The target is the cell division protein ZapA from Candidatus Kryptonia.

Target sequence: MELNLSETKTIKVKILNTEYTLKVEDEELGYKVAEYVDGVMRELESKFPGRNALTIAVLAALNIAEELFRERMKHDNVEGEIENLLMDLSNRVDKILSL

Starting nanobody, numbered sequentially along its chain: QVQLQESGGGLVQAGGSLRLSCAASGSISSIRIMGWYRQAPGKEREFVAGISRGGYTKYADSVKGRFTISRDNAKNTVYLQMNSLKPEDTAVYYCAVLRLELALFLFQLPQVVDYWGQGTQVTVSS

Predicted structure:
């Protein structure tokens, strides 16, 4: 019997010296996500000394959200470019066949 | 260590134009965001414009439509084309650089800036 045992695993990660216990299917990804968030938050903490953790978390969320939406825009733009190329090719074939 | 060299400031009449330049040198491989801030006498330093390595731009509302930021990644140089200048644009203009993984939206916060230029004076007379 082949089981796709993406067994839920428990990992412990630190973000701004607070430990969080996460249940994940992919440990490597879990650690990478936590490391990324911690890195952004630590950089922001160093640039905004004395600000509370909520403020730092909001700034980190804004940073991450902008990256997310810009990646989404790249995806949408590529799809549009593919559609334009297909339409252009179709028009060229139609012209050749009509002549 | 990043060094920033600004140029292009000066005196101009209202309605005129100036083009600022800022060339970055030194440890430039990590530069993500380049841009401009300004500081008028007695005022706090304020965000003017920023541009990412990928070409995304952000402008302060007070300059939107009049100023255009651009960059040449090969020369590590940022430009600010300032058109339709007003006396309230009079200020010292500072080149600013953010290097690390922070995004363009946060560049409007001066606390995230890693390196500042020396500043170049722009004076707009009525």
């Amino acid at each position: 019997m082949e089981l796709n045992l993406s067994e839920t695993k428990t990992i412990k990660v630190k973000i701004l010296n607070t430990e969080y216990t996460l249940k994940v299917e992919d440990e490597e990804l879990g650690y990478k996500v936590a490391e990324y968030v911690d890195g952004v938050m630590r950089e922001l903490e160093s640039k905004f000394p004395g600000r509370n953790a909520l403020t730092i978390a909001v700034l980190a969320a804004l940073n991450i959200a902008e990256e997310l939406f810009r990646e989404r825009m790249k995806h949408d733009n590529v799809e549009g470019e593919i559609e334009n190329l297909l339409m252009d090719l179709s028009n060229r074939v139609d012209k050749i066949l009509s002549l | 260590q990043v060094q920033l060299q600004e140029s292009g400031g000066g005196l101009v009449q209202a309605g005129g134009s100036l083009r600022l330049s800022c060339a970055a040198s030194g440890s430039i491989s990590s530069i993500r965001i380049m841009g401009w801030y300004r500081q008028a006498p007695g005022k706090e330093r304020e965000f003017v414009a920023g541009i990412s390595r990928g070409g995304y731009t952000k402008y302060a509302d007070s300059v939107k439509g009049r100023f255009t930021i651009s960059r040449d990644n090969a020369k590590n140089t940022v430009y600010l084309q300032m058109n339709s200048l007003k006396p309230e644009d009079t200020a010292v203009y500072y080149c600013a650089v953010l290097r690390l993984e922070l995004a363009l939206f946060l560049f409007q916060l001066p606390q995230v800036v890693d390196y500042w230029g020396q500043g170049t004076q722009v004076t707009v007379s009525s």

Every structure and every change in binding described here comes from a computer model's assessment of the interface, and none is measured.

What happens if the binder's CDR3 loop takes the edit L104F? Predicted binding is weaker, and the starting design remains the incumbent. L104 makes a backbone hydrogen bond to target E66, whereas the variant cannot be placed reliably on ZapA. Phenylalanine has the same backbone to offer, so the difficulty probably lies in accommodating its ring.

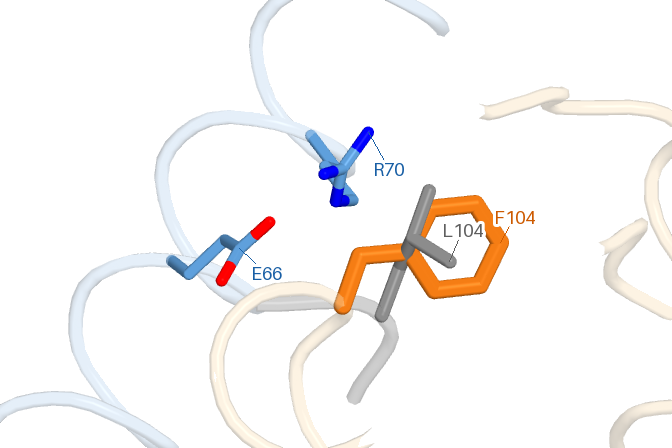
L104F beside target E66 and R70, with the old side chain gray, the new one orange and the target's residues blue. The close-ups each come from a single predicted structure, whose polar contacts are dashed; the text goes by what most predictions agree on, which may be fewer bonds.

How does the pair L102W/L104R fare? It also weakens predicted binding. In the incumbent, L102 rests against target E43, L44 and K47, while L104 bonds through the backbone to target E66. With a bulky ring and a positive charge replacing these leucines, no trustworthy arrangement emerges, and either edit could be responsible.

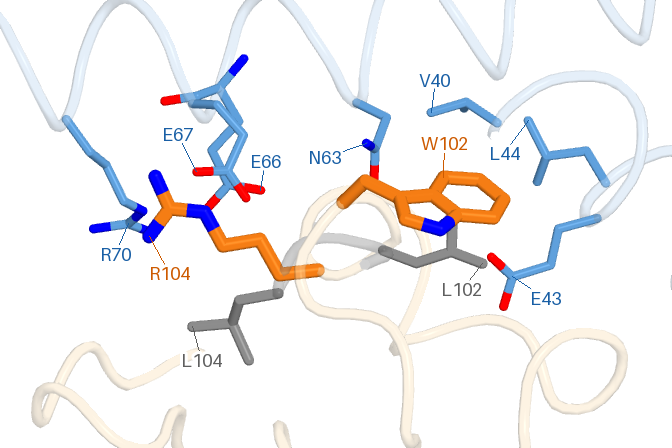
L102W/L104R laid onto the earlier pose, with target E43, L44, E66 and R70.

What about Y56S/F105L, which removes aromatic rings from CDR2 and CDR3? Predicted binding is stronger, and this variant becomes the incumbent. Where Y56 leans on target R70, S56 hydrogen-bonds to it. L105 keeps the backbone bond and packing with target E66, but exchanges L62 for L89 and S90.

Elsewhere, binder K58 gains a hydrogen bond to target S90, binder E101 gains a backbone bond to target E43, and binder L109 reaches target V93, while binder L102 leaves target K47. The loop appears to settle differently, though the credit cannot be divided between the edits.

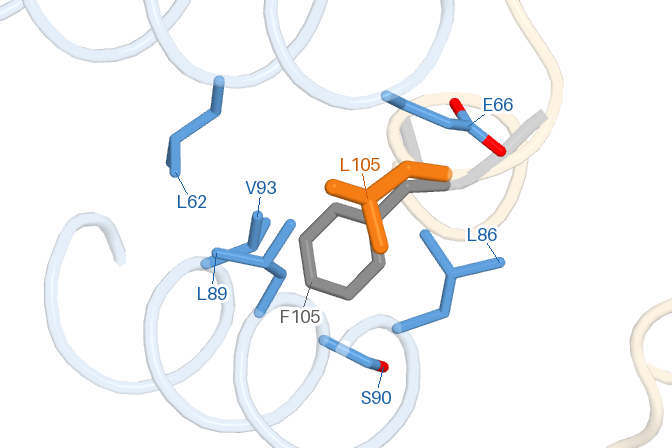
F105L, with the old binder laid onto the new pose, among target L62, E66, L89 and S90.

Suppose the binder takes R99V/L102G: what follows? The model predicts weaker binding. R99 only grazes target E43, while L102 lies against target E43 and L44, and the variant has no dependable placement. Glycine removes that packing and loosens the backbone, making it a plausible cause, although it is not tested alone.

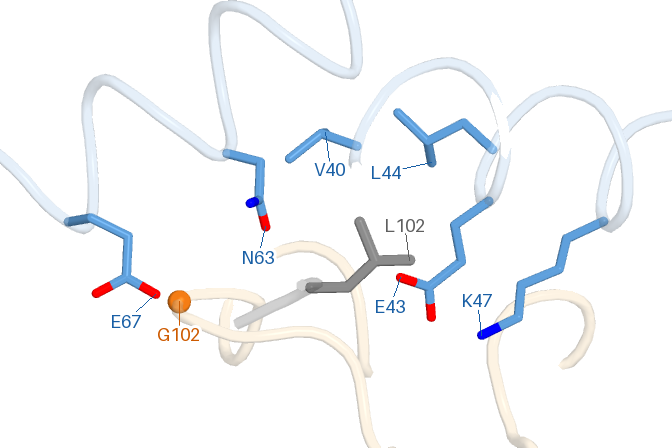
L102G overlaid on the earlier pose, near target E43, L44 and K47.

Where do the charge changes E101K/V112E lead? To much weaker predicted binding, with no clear docking position. The incumbent's E101 touches target V40 and makes backbone bonds to E43 and N63; its V112 sits against target K47 and F48, with a backbone bond to K47. Lysine near target E43 and glutamate near target K47 look complementary on paper, but burying them beside nonpolar groups may cost more than any attraction returns.

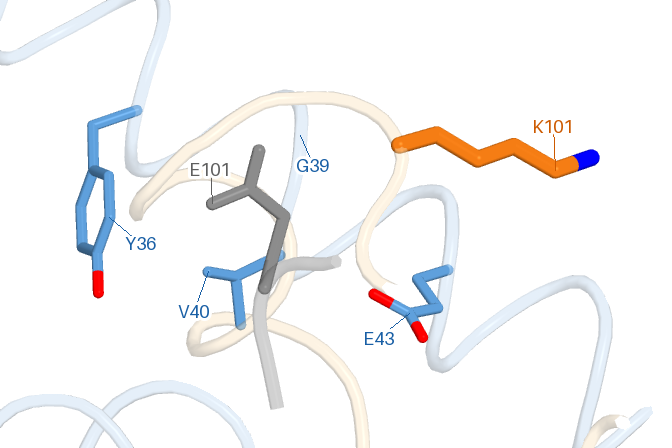
E101K laid onto the earlier pose, beside target Y36, G39, V40 and E43.

What comes of editing adjacent leucines with L104Y/L105V? Binding is predicted to be far weaker. Both leucines make backbone bonds to target E66, and L105 also nestles against target E66, L89 and S90. The variant's placement is uncertain. Tyrosine may repeat the difficulty of the ring at 104, and the shorter valine may fit poorly at 105, but the effects are entangled.

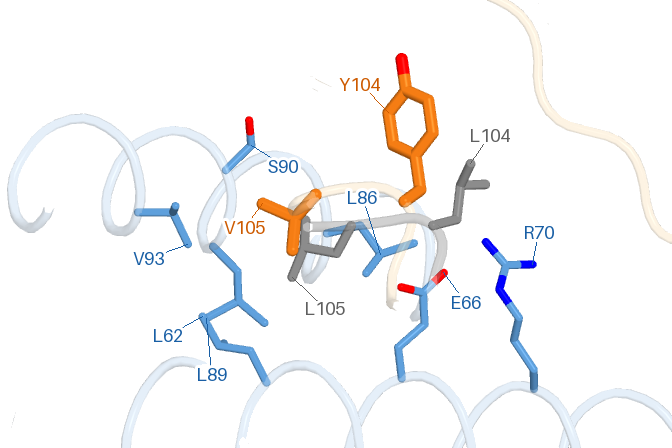
L104Y/L105V with target E66, R70, L89 and S90.

How does the binder respond to A103G/V112T? With stronger predicted binding, so both edits are carried forward. G103 keeps the backbone bond to target N63 and gives up alanine's contact with target E67. T112 retains the backbone bond to target K47 and the packing on F48, but no longer packs against K47. These contacts do not explain the gain, though glycine might let the loop turn with less strain.

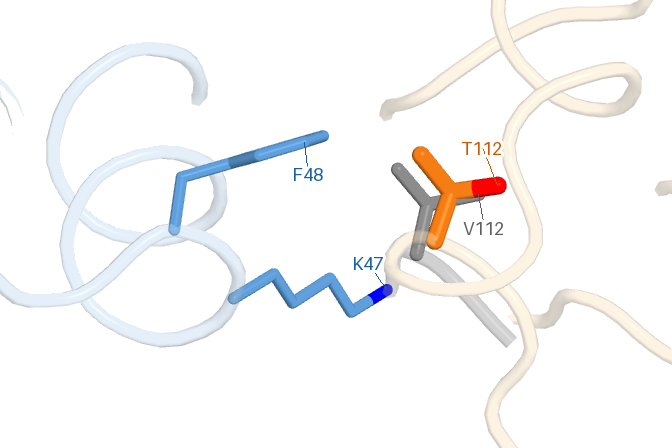
V112T next to target K47 and F48.

What would you expect from E101L/L106F? Predicted binding strengthens, making this the incumbent. L101 preserves the backbone bonds to target E43 and N63 while laying its side chain across Y36, G39 and V40. L106 touches target N63 and V93; F106 keeps these and extends to L44, F48 and L59. Binder L104 also comes to rest on target R70. Both edits cover more nonpolar surface, and the first removes a negative charge near target E43, so either or both may contribute.

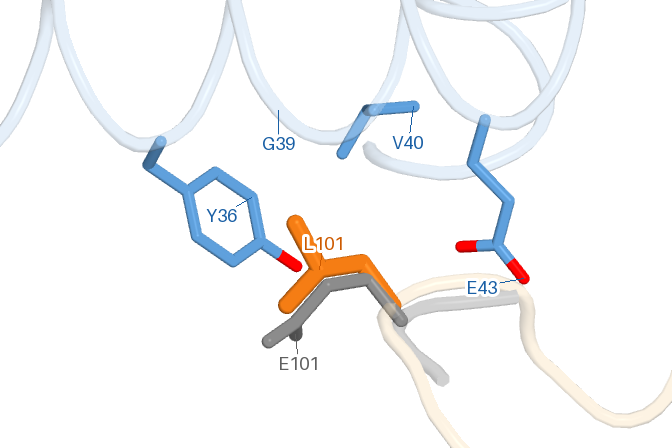
E101L alongside target Y36, G39, V40 and E43.

And what does L100F/L102R do? It makes predicted binding far weaker. F100 lies on target E43 just as leucine does. R102, however, abandons leucine's packing on target E43 and L44 and its backbone bond to E43, turning instead to form a salt bridge with E67.

Binder R32 loses its own bridge to that glutamate, and binder L101 loses its contact with target G39 and its bond to E43. Some added packing by binder L101, F106 and L109 evidently fails to compensate. A new salt bridge may be worth little when it displaces an existing one and disturbs its neighbors.

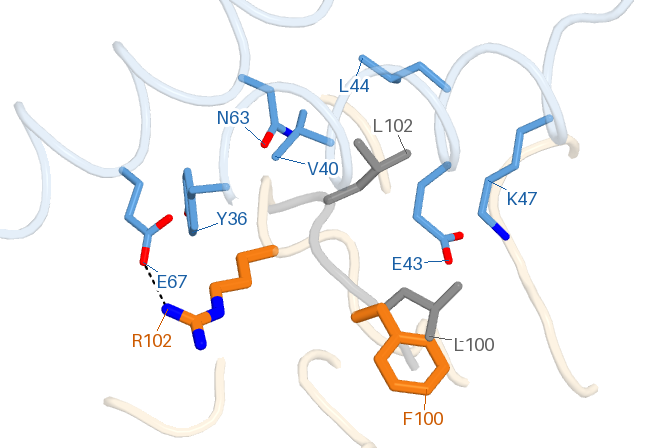
L100F/L102R among target V40, E43, L44 and E67.

What is the effect of shortening a side chain with L98A? The variant is expected to bind more weakly. L98 merely brushes target E43 and K47, and alanine has no lasting contact with ZapA. Yet binder T112 loses its backbone bond to target K47, which suggests that L98 helps hold other parts of the loop in position.

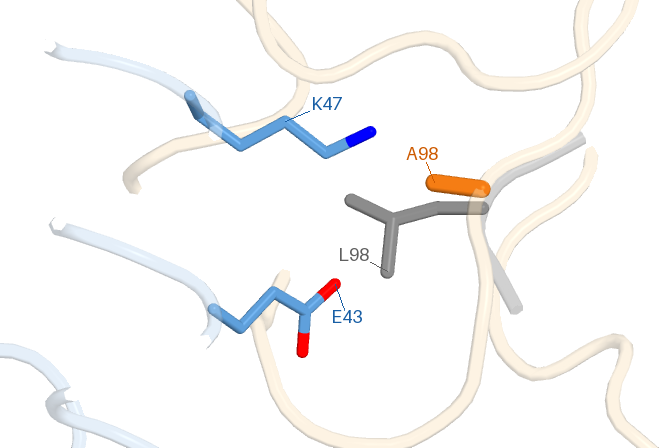
L98A near target E43 and K47.

How does L105H compare with the incumbent? Its predicted binding is much weaker. By now L105 lies among target L62, E66, L89, S90 and V93, with a backbone bond to E66. Histidine still touches target S90 and V93 and gains hydrogen bonds to S90 and D94, but loses L62, L89 and E66. The new polar contacts seem a poor exchange for nonpolar packing and the backbone bond.

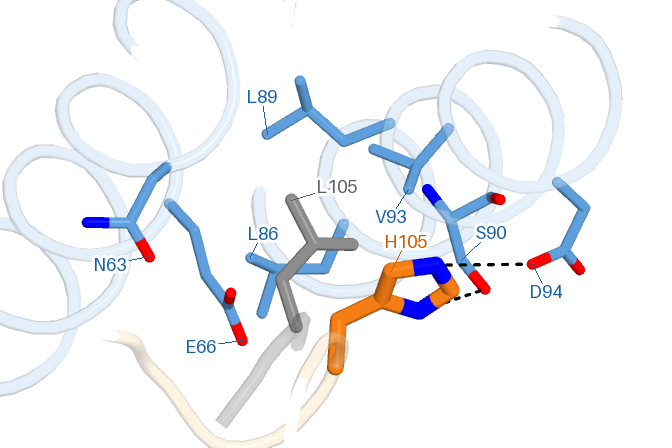
L105H with target E66, L89, S90, V93 and D94.

What if the edits are K58V/L105A? Modelled binding is weaker. In CDR2, K58 only skims target S90, and valine makes no steady contact. A105 keeps the backbone bond to target E66 and still meets L89 and S90, but stops packing on L62, E66 and V93, while binder L109 picks up target L97. An underfilled site at 105 is a reasonable explanation, although K58V may share the cost.

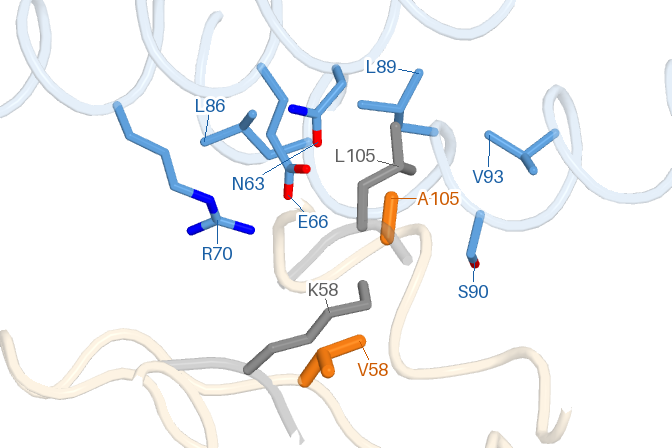
K58V/L105A with target E66, R70, L89, S90 and V93.

Which way does D114L move the prediction? Sharply toward weaker binding. Binder D114 sits close to the like charge of target E43 but forms a salt bridge with target K47. Leucine can neither repel the one nor pair with the other, and the model finds no convincing complex. The salt bridge, or aspartate's influence on loop shape, probably matters more than the repulsion.

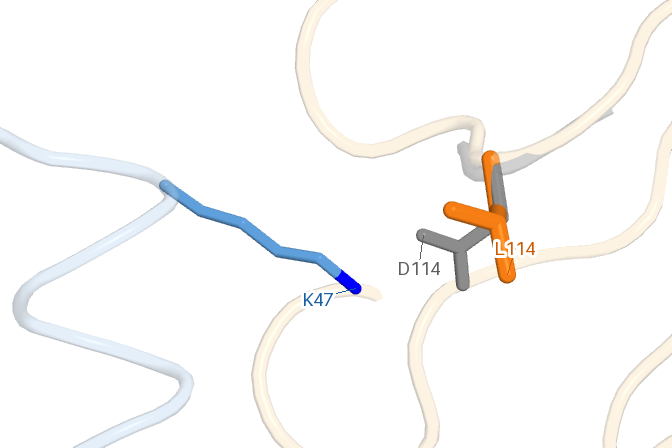
D114L superimposed on the earlier pose, beside target K47.

What happens when L105F/F106L swaps two neighbors back to their starting identities? Predicted binding weakens. F105 holds on to target E66 and S90 but lacks leucine's contacts with L62, L89 and V93. L106 touches only target N63. Binder L102 also loses its backbone bond to target E43, and binder L104 comes off target R70. The composition is unchanged, so the fit of each shape to its own site seems to matter beyond overall hydrophobicity.

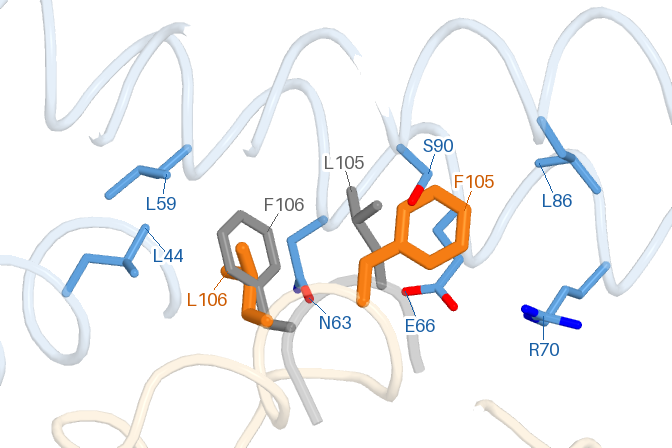
L105F/F106L among target L44, L59, N63, E66 and S90.

What results from removing a side chain entirely with L98G? Weaker predicted binding, as with alanine. The light touch on target E43 and K47 disappears, and binder T112 again loses its bond to K47. This time target E43 also loses the packing of binder L100 and the backbone bond from binder L102. Both substitutions point to L98 as a support for the loop.

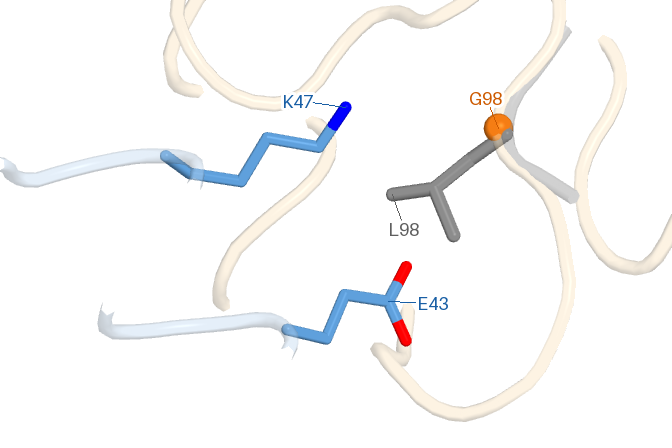
L98G beside target E43 and K47.

How does F106A turn out? Predicted binding is far weaker, and the variant has no reliable position on ZapA. The incumbent's ring spans target L44, F48, L59, N63 and V93, a largely nonpolar patch that a methyl group could hardly cover. Because this edit comes alone, it is direct evidence that the modelled interface depends on the side chain at 106.

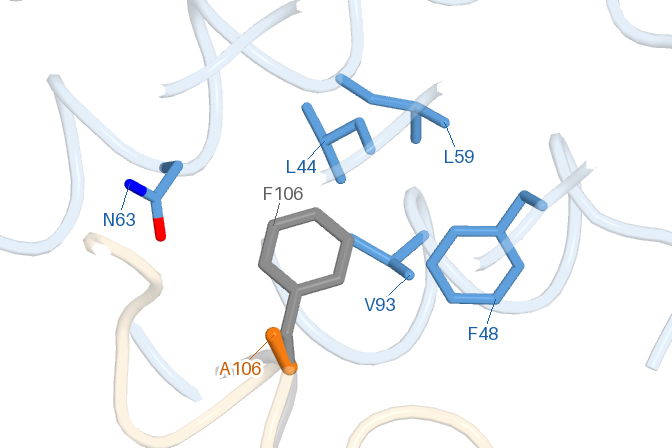
F106A laid onto the earlier pose, with target L44, F48, L59, N63 and V93.

What does R99L bring? Stronger predicted binding, and it joins the incumbent. Neither arginine nor leucine has a persistent contact with ZapA here, so the contacts offer no explanation; an effect on the loop's own shape is possible. The result also adds to the suspicion that glycine is the costly half of R99V/L102G, though that variant has a different residue at 99 and a different background.

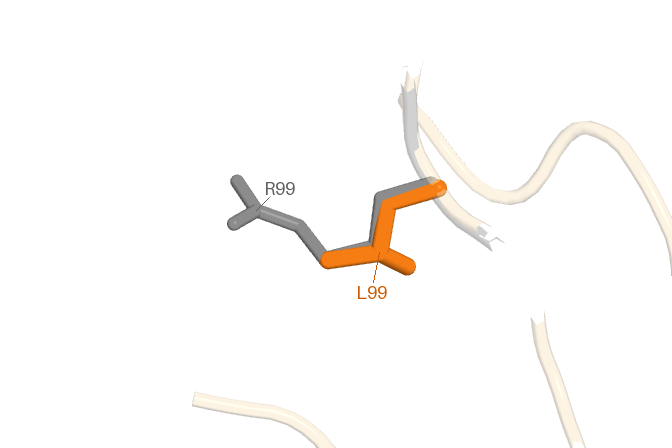
R99L, with no target residue close enough to be drawn.

What should we expect of L104G/L105F? The prediction is for much weaker binding. Both leucines make backbone bonds to target E66, with L104 resting on target R70 and L105 filling the site around target L62, L89 and V93. The variant cannot be docked with confidence. Glycine may slacken this stretch while phenylalanine fits it less well, but neither effect is isolated.

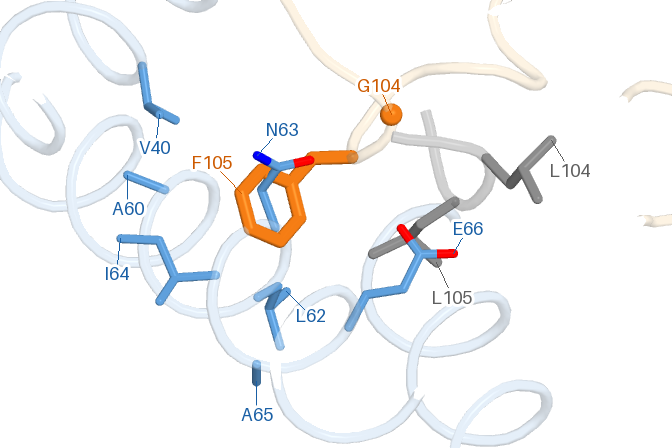
L104G/L105F overlaid on the earlier pose, with target L62, N63, A65 and E66.

And how does R32K/L105R perform? Its predicted binding is far weaker, with no settled arrangement of the complex. In the incumbent, R32 of CDR1 forms a salt bridge with target E67, which lysine could in principle preserve. Arginine at 105 brings a long, charged side chain to where leucine meets target L62, L89 and V93. Given L105H, that edit is the likelier cause, although R32K is never tested alone.

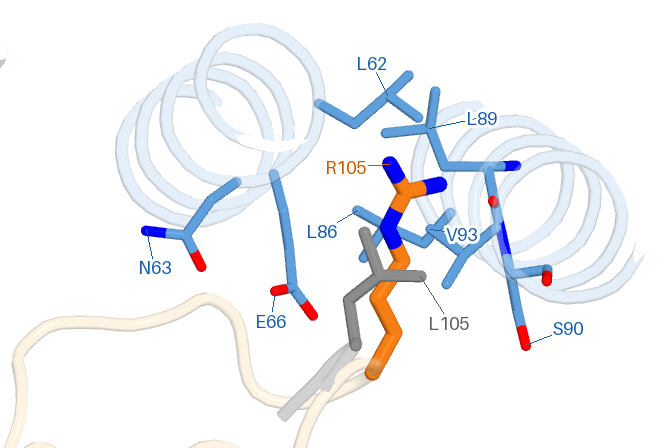
L105R laid onto the earlier pose, among target L62, E66, L89 and V93.

The best design is therefore the incumbent carrying Y56S/R99L/E101L/A103G/F105L/L106F/V112T. Its predicted binding is far stronger than that of the starting nanobody, and its interface is modelled with confidence.

Final sequence: QVQLQESGGGLVQAGGSLRLSCAASGSISSIRIMGWYRQAPGKEREFVAGISRGGSTKYADSVKGRFTISRDNAKNTVYLQMNSLKPEDTAVYYCAVLLLLLGLLFFQLPQTVDYWGQGTQVTVSS

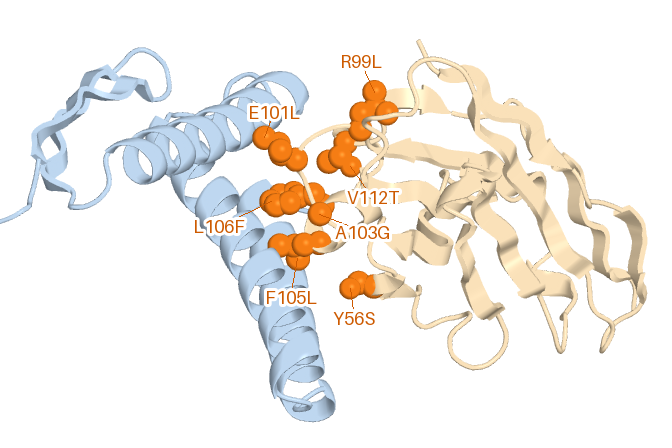
The whole final complex, with the target pale blue, the binder pale orange and the side chains that differ from the start shown as orange spheres.

So what does ZapA want from a binder? The predictions favor a largely nonpolar CDR3 whose positions 101 to 106 lie against the target's helices, held by backbone hydrogen bonds to target E43, N63 and E66. They favor leucine at binder 101 over target Y36, G39 and V40, leucine at 102 against target E43 and L44, and leucine at 104 beside target R70, with glycine at 103 in the best design. The clearest preferences are leucine at binder 105, among target L62, L89 and V93, and phenylalanine at 106, reaching target L44, F48 and L59.

Around this core, the favored design keeps salt bridges from binder D114 to target K47 and from binder R32 to target E67. It places binder T112 against target K47 and F48 and binder S56 against target R70, though each of these arrives with a partner edit. Leucines at binder 98 and 99 are preferred despite having little or no direct contact.

The predictions discourage aromatic rings at binder 104, histidine at 105, shrinking 98 or 106, and replacing the aspartate at 114 with a nonpolar residue. Variants that put new charges at 101, 102, 104, 105 or 112 also fare poorly, albeit always as paired edits. On this surface, well-fitted nonpolar side chains and intact backbone bonds appear to be worth more than polar contacts gained at their expense.